# Reading an antibody interface against a DUF1857 domain protein from Sutterella

The target is a DUF1857 domain-containing protein from Sutterella, shown here as the stretch of sequence that is modelled. The binder is an antibody Fv, and its residues are numbered sequentially along each chain.

Target: MRKVHEHIIQIPPFVTRDQLWNGLEKAARHPDRFVEHMEGCKLLSERLIEGARHLGREVSFGGGFRLRDKVILREGESVTTVVEAGESWPASTFLMKIEEPEAGSLFVRFIYEADEPEEALNPMIEQLRRQAYEAKDRALIEQVLKNIPQGELS

Starting Fv, VH and VL: VH: EVQLVESGGGVVQPGGSLRLSCAASGFLTDDDILHWVRQAPGKGLEWVSVIFNDEGDTYYADSVKGRFSISRDDSKNSLYLQMNSLRTEDTALYYCAKHTIEPLGPSFQPLQVTQVWGQGTTVTVSS VL: QSVLTQPPSASGTPGQRVTISCSGSSSNIGYGGVNWYQQLPGTAPKLLIYSNNLRPSGVPDRFSGSKSGTSASLAISGLQSEDEADYYCAALSRNSPLVFGGGTKLTVL

Structure prediction before any mutation:
């Protein structure tokens, strides 16, 4: 596995860690409500293993395409998505980690890793990938924030 | 839905210059990646250039590198292609296109998708 | 020369299934996702298939795509007269965000 990209998004100061976590967990369980082009998500399994919740999922996209993945939820800390290699894509992981370097100052760190060669890739193609990941992650966070109930903002 | 309209095409002699414009009907955002693609008469499509809104990085096909310059002005919802040192082989219908970023799944490999095309503007380079 | 190889023409009768092939290399189809575009006469290309086999909203499910190794295929089932058009495959490559096939002219008899 090589690191493909890493970035951070600052969370507005009126959002609590619990609100952020609840939003991220909801997105993991219902990605079709939070991620563009997903049409559905079927929970295949849910297990508690050593204090982390492990979800087996089948995610549906347009054109009848389905993808199976695993999500590891570490409450209040992180969401890790694991995808096994398919015919057209490598094995990969995606980590969202909640960071609070100072009280009330929340960030989400996004780390992308994939089973790809470390050889120099075309800079244009790598920039396409970086921008696509960051755009998706900004949209995801916007949806998470939008789904915080109005009466809970403080 | 964004519509794209190209303009600025015309007839020019070899060695001449033209500036193409592409007007977007909706707002361009930091996530929009814009391209020029051309189609010579009776031939297929050829990618020409791309501009990223992120810091304005630009890339070019080898056939136009050093002669063409892509730029954008998001305050005017516009994309431009400055074409210098034109050659007869640059004769084509030029399209602008908007790259819609379509991430596959919750975390994985973005797949590049160009979903919106203009109608094109004709450039003829002849003596 | 186009980077990707397509047959220059294909034909079928209404109701039939037609396939259009697209052949590339490990640096393009074997590396990145494959798109398919429909171009009606006098119009801009329209996206039919992205990411090998995904359909944008509004594209009928009788259009489907597939990829295996360094080759891709567009299938059109239930062929209709309005499907008469030029069809282009395109791919992400190691060196270009878009490399194209030469196009296939589909005739509906």

Nothing here has been measured: the structures are computed, and each verdict on binding rests on how good the modelled interface is predicted to be.

## CDR-L2 and the strand residue F65

Round 1. Is VH I101P with VL N53I harmful or helpful?

Result: Helpful, apparently. The pair is predicted to bind better, so both changes carry forward into the working design. VL N53, in CDR-L2, only grazes the target's G63 and F65, while I53 packs against F65, S88 and W89. A greasy side chain probably suits these aromatic neighbors better than a polar amide does. In CDR-H3, P101 rests on the target's A132 just as I101 did. The two changes arrive together, so neither can claim the credit.

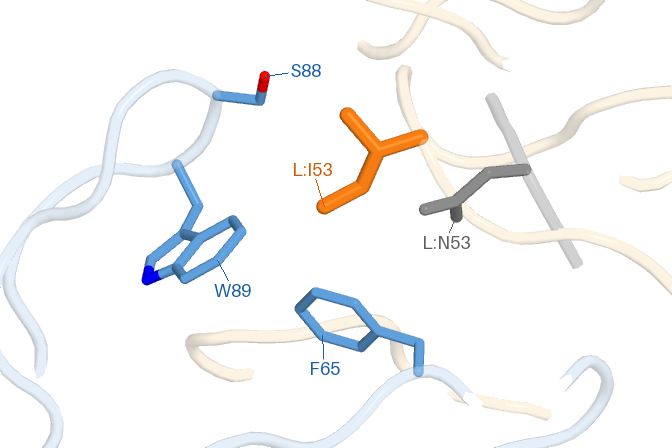
VL N53I with the target's F65, S88 and W89; the old side chain is gray, the new one orange and the target blue. In every panel, a dashed line is a polar contact in that particular model; the text goes by what most predictions agree on, which may be fewer bonds.

Round 2. Does VH D57T with VL L54Y make this binder a better binder?

Result: No, a worse one, by prediction, and the working design stays as it was. In CDR-L2, L54 sits on the target's F65; Y54 turns to H37, F61 and G62 instead. In CDR-H2, T57 still touches Q127, as D57 did. Elsewhere, the backbone hydrogen bonds from VH D30 to Q131 and from VH S107 to S92 disappear. The new tyrosine contacts may not make up for what is lost.

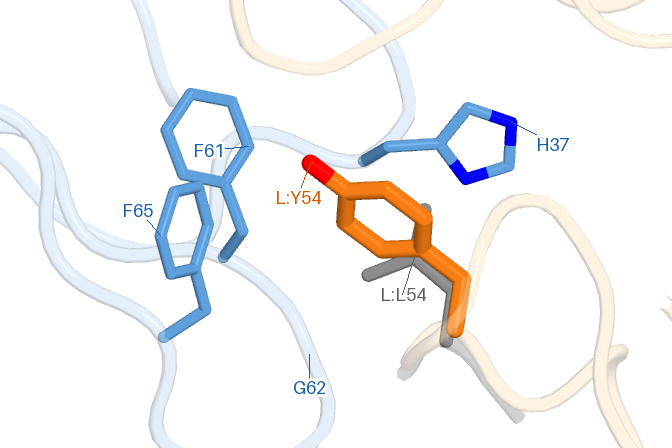
VL L54Y, with the old binder laid onto the new pose, and the target's H37, F61, G62 and F65.

## The helix from P123 to R138

Round 3. What does VH D57N/Y59P/P101W with VL S96G do to the binder's affinity for the target?

Result: Lowers it, and by a large margin in the prediction; none of the four is kept. Y59, in CDR-H2, packs on P123 and M124 and hydrogen-bonds to Q127, whereas P59 has no steady contact. Proline has neither the aromatic ring nor the hydroxyl, a likely part of the loss. The other positions hold up on paper: N57 hydrogen-bonds to Q127, W101 reaches L128 as well as A132, and the backbone of VL G96 hydrogen-bonds to N122.

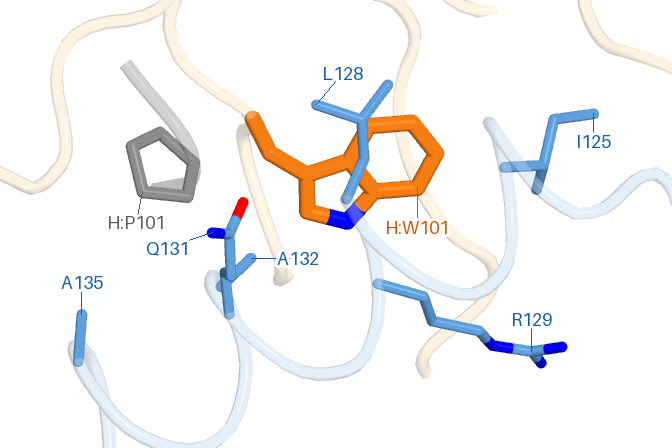
VH P101W with the target's I125, L128, R129, Q131, A132 and A135.

Round 4. Does VH D31E/D57K with VL L54P/R94D compromise recognition of the target?

Result: Yes, recognition is predicted to be compromised, and the working design is unchanged. In CDR-H1, E31 keeps the salt bridge that D31 makes with the target's R138. K57 still lies on Q127, and VL P54 still reaches F65. VL R94, in CDR-L3, lies near E119; D94 puts a negative charge in that neighborhood, which may be unfavorable, though its backbone does hydrogen-bond to N122. VH W47 and V50 also come away from M124.

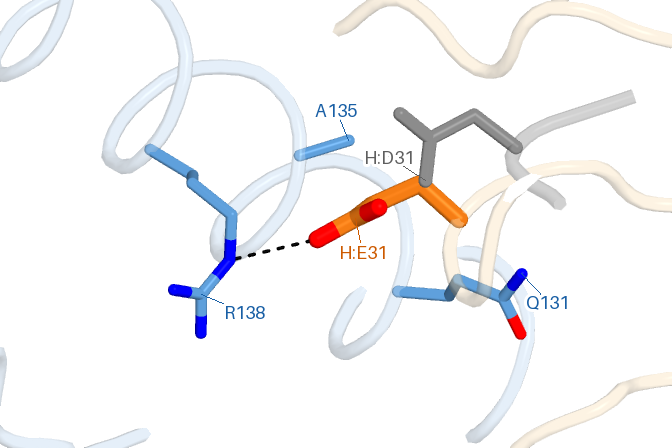
VH D31E with the target's Q131, A135 and R138.

Round 5. Where does the VH I33M/F52L/F108L, VL S57H variant stand relative to the running best in terms of binding the target?

Result: Behind the reference, according to the model, so these changes are dropped. F108, in CDR-H3, packs among T81, V83, F94 and Y112; L108 keeps V83 and F94 but loses the other two. In CDR-H2, L52 holds Q127 and L128 but gives up M124. Leucine lacks phenylalanine's flat aromatic face, which may weaken both spots. M33, in CDR-H1, keeps its contacts with L128 and Q131 and adds A132, while VL position 57 has no steady contact either way.

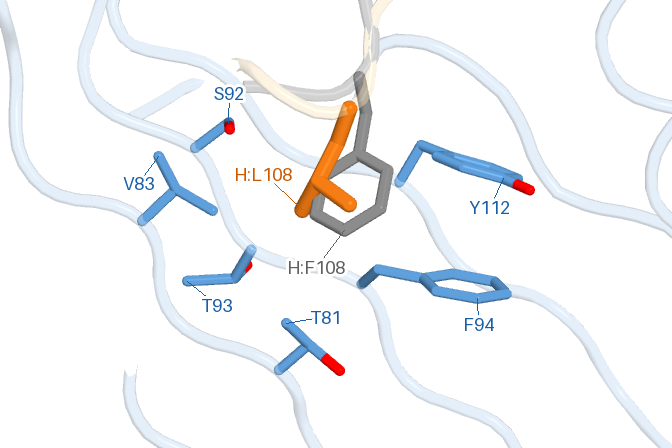
VH F108L with the target's T81, V83, S92, T93, F94 and Y112.

## Both chains around the strands

Round 6. Is VL L54Y/L92V harmful or helpful?

Result: Harmful, apparently, with weaker binding predicted; the working design stands. Y54 again leaves F65, this time for F61 and G62. In CDR-L3, L92 lightly touches I125 and L128, and the smaller V92 reaches only I125. VH P106 also loses its packing on W89. The simplest inference is that the larger, more polar tyrosine fits less well beside F65 than leucine does, but L92V comes with it.

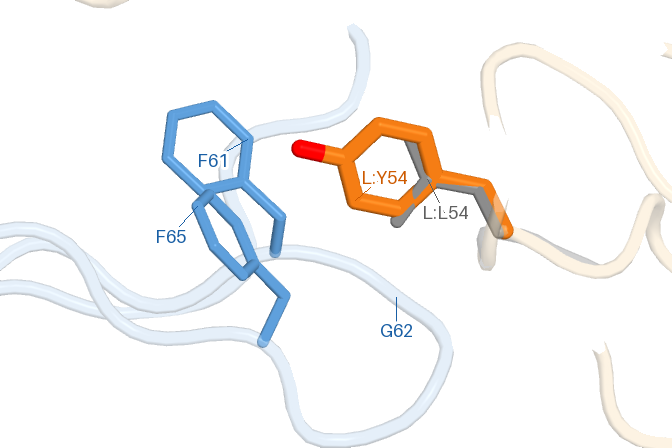
VL L54Y, with the old binder laid onto the new pose, and the target's F61, G62 and F65.

Round 7. Does VH I33Y/Q109R with VL L54F/N95S make this binder a better binder?

Result: No, a much worse one, by prediction, and nothing carries over. Q109, in CDR-H3, packs on P90 and hydrogen-bonds to E116. R109 instead sits close to the target's R129, where two positive charges probably repel. VL F54 moves from F65 to F61 and G62, much as tyrosine does. Y33 gains a hydrogen bond to Q131 but loses L128, and the backbone of VL S95 hydrogen-bonds to N122.

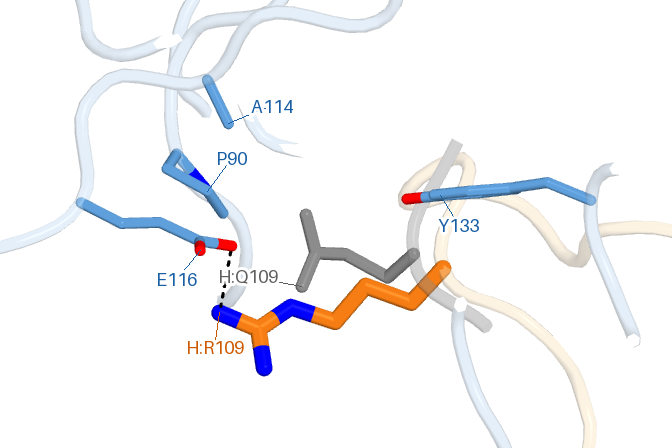
VH Q109R with the target's P90, A114, E116 and Y133.

Round 8. What does VH D31G/D32W/Y59Q/P106S do to the binder's affinity for the target?

Result: Lowers it sharply, the model predicts, and the working design remains in place. G31 has no side chain to pair with R138, so the salt bridge goes. Q59 has only slight contact with M124, where Y59 also held P123 and Q127. P106, in CDR-H3, packs on F65 and W89; S106 loses both, though its backbone hydrogen-bonds to S92. W32 finds A135. The whole pose shifts, so the damage can't be pinned on one residue, but losing a charge pair is a plausible contributor.

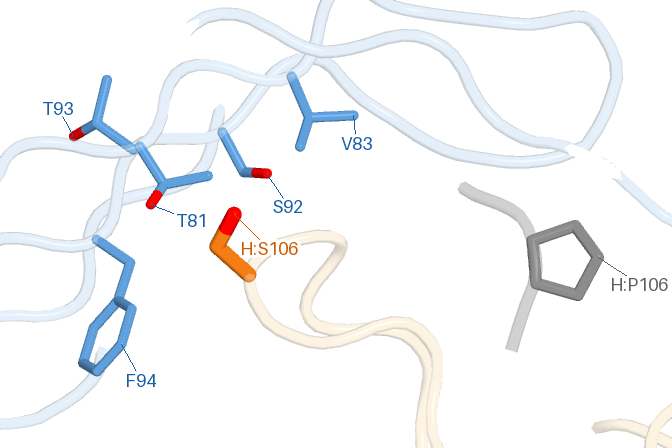
VH P106S, with the old binder laid onto the new pose, and the target's T81, V83, S92, T93 and F94.

## CDR-H3 over M38, F61 and L67

Round 9. Does VH V50L/L104Y/G105A/P110Y compromise recognition of the target?

Result: No, recognition is predicted to improve, and all four changes join the working design. L104 lies against Y112, A132, Y133 and K136; Y104 moves to M38, F61 and L67, a nonpolar patch where an aromatic ring is likely to be at home. In CDR-H2, L50 keeps M124 and adds L128. A105 has no steady contact, as with G105, and Y110 gives up the packing P110 had on R129 and Y133. The gain belongs to the set.

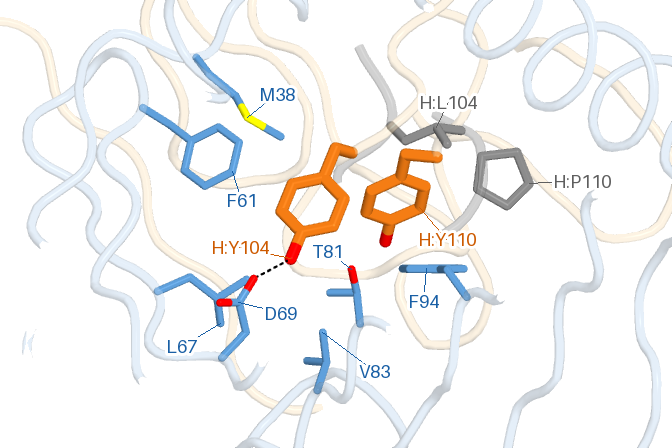
VH L104Y and P110Y with the target's M38, F61, L67, D69, T81, V83 and F94.

Round 10. Where does the VH E55I/P106S variant stand relative to the running best in terms of binding the target?

Result: Level with the reference, as far as the prediction can tell, so the working design is kept. E55, in CDR-H2, has no steady contact, whereas I55 packs on Q127 and R130, and neighboring D54 forms a salt bridge with R130. Against that, D57 loses Q127, and S106 loses F65 and W89. The gains and losses may simply offset each other.

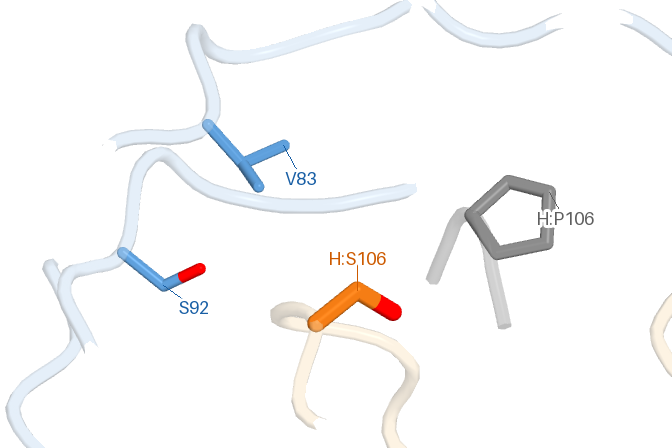
VH P106S, with the old binder laid onto the new pose, and the target's V83 and S92.

Round 11. Is VH Y104R/P106L harmful or helpful?

Result: Harmful, apparently; predicted binding is weaker and neither change is adopted. R104 holds on to F61 but loses M38 and L67, and a charged side chain is probably a poor match for that nonpolar patch. L106 merely brushes Y133, where P106 packs on F65 and W89. Both changes shed contacts, so the blame may be shared.

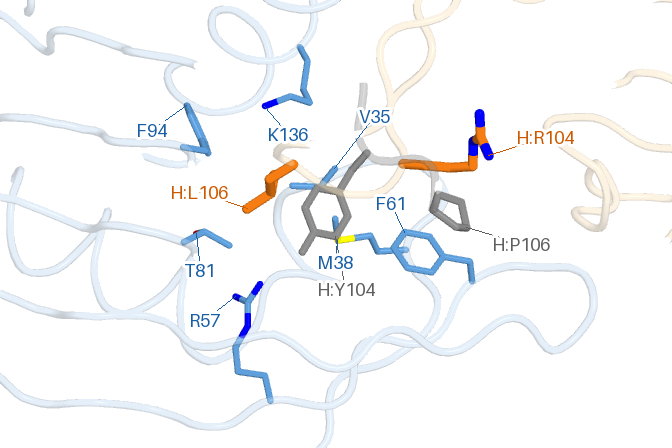
VH Y104R and P106L, with the old binder laid onto the new pose, and the target's V35, M38, R57, F61, T81, F94 and K136.

Round 12. Does VH D32Y/F52R/P106T with VL R94Y make this binder a better binder?

Result: No, a far worse one, by prediction, and the working design holds. The model doesn't settle on a trustworthy arrangement for this variant, so its new contacts can't be read. What is at stake is clearer: F52 packs on Q127, L128 and Q131, P106 on F65 and W89, and VL R94 makes a salt bridge with the target's E119. Tyrosine can't replace that positive charge, which may contribute. D32 has no steady contact to lose.

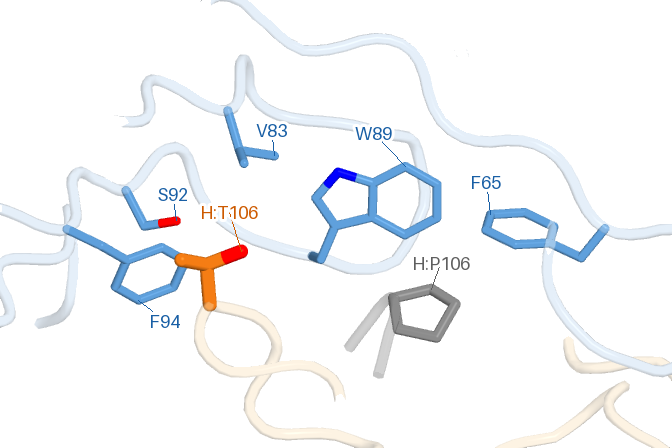
VH P106T, laid onto the earlier design's pose, with the target's F65, V83, W89, S92 and F94.

## CDR-H2 and CDR-L3 along the helix

Round 13. What does VH I33T/F52M/D57Q with VL I53V do to the binder's affinity for the target?

Result: Lowers it, in the model's estimate, so the working design is unchanged. T33 keeps L128 and hydrogen-bonds to Q131, M52 loses Q131, and Q57 keeps its hydrogen bond to Q127 but not the packing. VL V53 still sits on F65. Each contact survives in part, and the smaller nonpolar surface at position 33 is one possible cost.

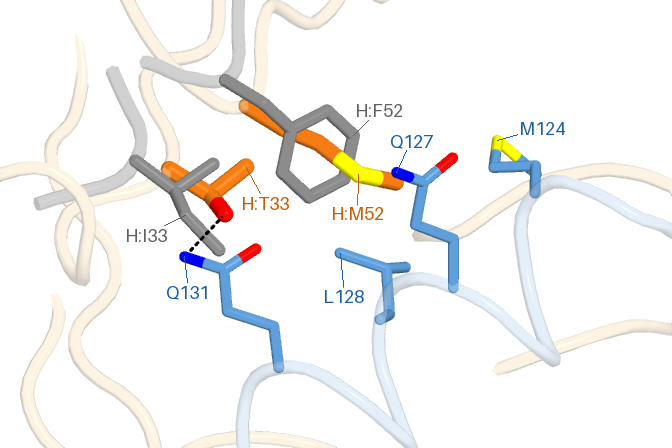
VH I33T and F52M with the target's M124, Q127, L128 and Q131.

Round 14. Does VH D54L with VL S93V compromise recognition of the target?

Result: Yes, recognition is predicted to suffer, and both changes are set aside. The contacts at these positions don't explain why. VH position 54 has no steady contact before or after, and VL position 93, in CDR-L3, only grazes I125 with either residue. Nearby, VL P97 loses its packing on M124, while VH P106 gains L67.

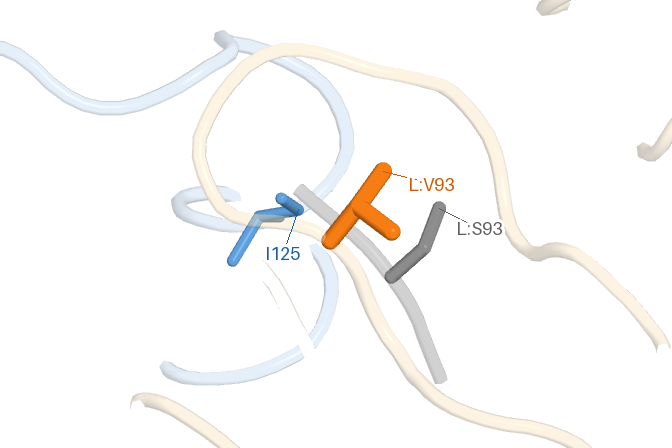
VL S93V with the target's I125.

Round 15. Where does the VL L92K/N95S variant stand relative to the running best in terms of binding the target?

Result: Level with the reference, by prediction, and the working design stays. K92 packs on I125, which L92 only brushes, probably through the nonpolar part of its long chain. S95 touches N122 and M124 as lightly as N95 does, and adds a faint contact with I125. This edge of the interface seems to tolerate the pair.

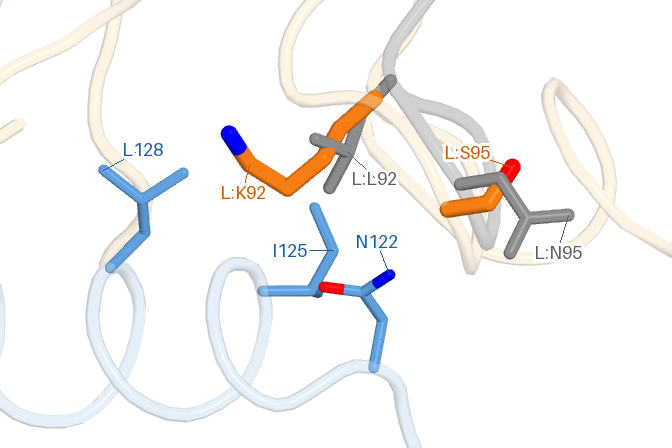
VL L92K and N95S with the target's N122, I125 and L128.

Round 16. Is VH F52V/D57L/Y59F with VL N95T harmful or helpful?

Result: Harmful, apparently, since weaker binding is predicted; the working design is retained. L57 and F59 still pack, on Q127 and M124 respectively, but neither side chain can hydrogen-bond, and D57 and Y59 both do so with Q127. That loss of polar pairing is a likely cost. V52 keeps only Q131, giving up Q127 and L128. VL T95 changes little.

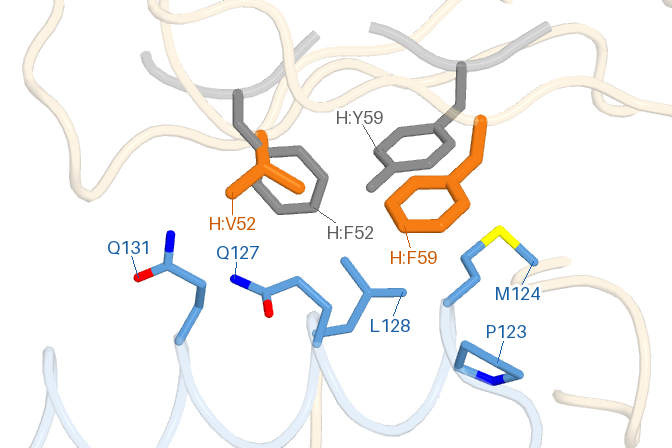
VH F52V and Y59F with the target's P123, M124, Q127, L128 and Q131.

## CDR-H3 beside H37 and W89

Round 17. Does VH E102S/S107T make this binder a better binder?

Result: No, a worse one, by prediction, and neither change is kept. E102 and S102 both touch H37 only lightly. S107 grazes W89 and P90, while T107 has no steady contact. The clearer losses are at neighbors, where P106 leaves F65 and Q112 leaves A132, so the changes may act indirectly.

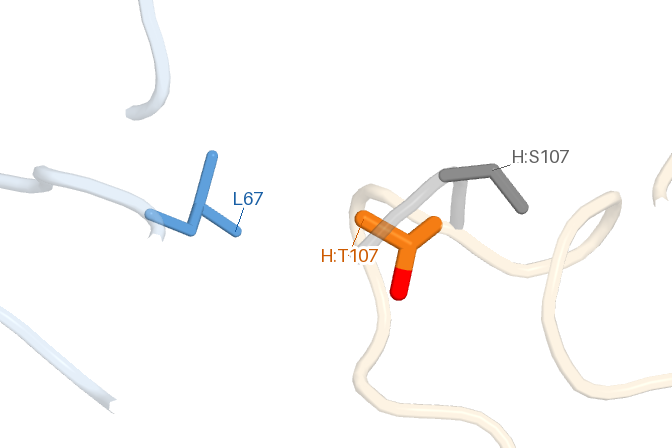
VH S107T, with the old binder laid onto the new pose, and the target's L67.

The best design overall is the one from round 9, which also carries the two changes from round 1. It is predicted to bind far better than the start, with moderate confidence in its modelled interface.

Final Fv, VH and VL: VH: EVQLVESGGGVVQPGGSLRLSCAASGFLTDDDILHWVRQAPGKGLEWVSLIFNDEGDTYYADSVKGRFSISRDDSKNSLYLQMNSLRTEDTALYYCAKHTPEPYAPSFQYLQVTQVWGQGTTVTVSS VL: QSVLTQPPSASGTPGQRVTISCSGSSSNIGYGGVNWYQQLPGTAPKLLIYSNILRPSGVPDRFSGSKSGTSASLAISGLQSEDEADYYCAALSRNSPLVFGGGTKLTVL

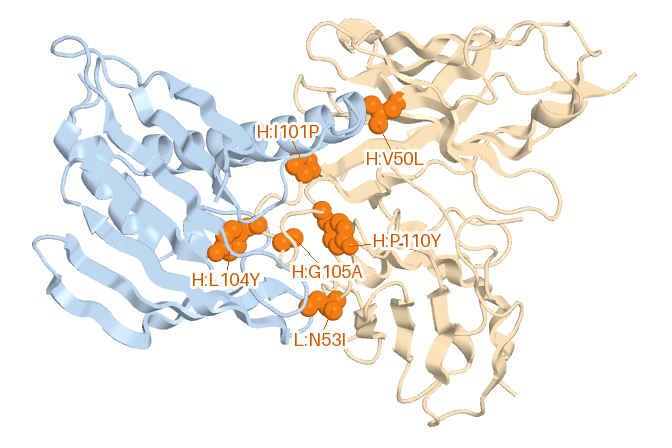
The whole final complex, with the target pale blue, the binder pale orange and the side chains that differ from the start as orange spheres.

## What this target wants from a binder

Every round combines changes, so these lessons are what the predictions favor, not proof about single residues.

Along the helix, they favor nonpolar side chains in VH at I33, L50 and F52, over M124, L128 and the nonpolar parts of Q127 and Q131. Every replacement tried at I33 or F52 sits in a losing round. Y59 appears to need both its ring and its hydroxyl, for M124 and Q127. D57 is best left alone, although N57 and Q57 keep the hydrogen bond to Q127 and still lose in company. An acid at VH 31 suits R138, and a positive charge at VL R94 suits E119.

Over the strands, the predictions favor an aromatic Y104 on M38, F61 and L67, F108 near V83 and F94, and nonpolar I53 and L54 in VL against F65. Larger rings at VL 54 turn away from F65 in every round that tries them. P106 packs well on F65 and W89, yet P106S is tolerated alongside E55I.

What to avoid is a charge placed in the nonpolar patch, a positive charge near R129, a negative one near E119, and the loss of the polar partners of Q127 and R138. VL positions 92 and 95 look more forgiving.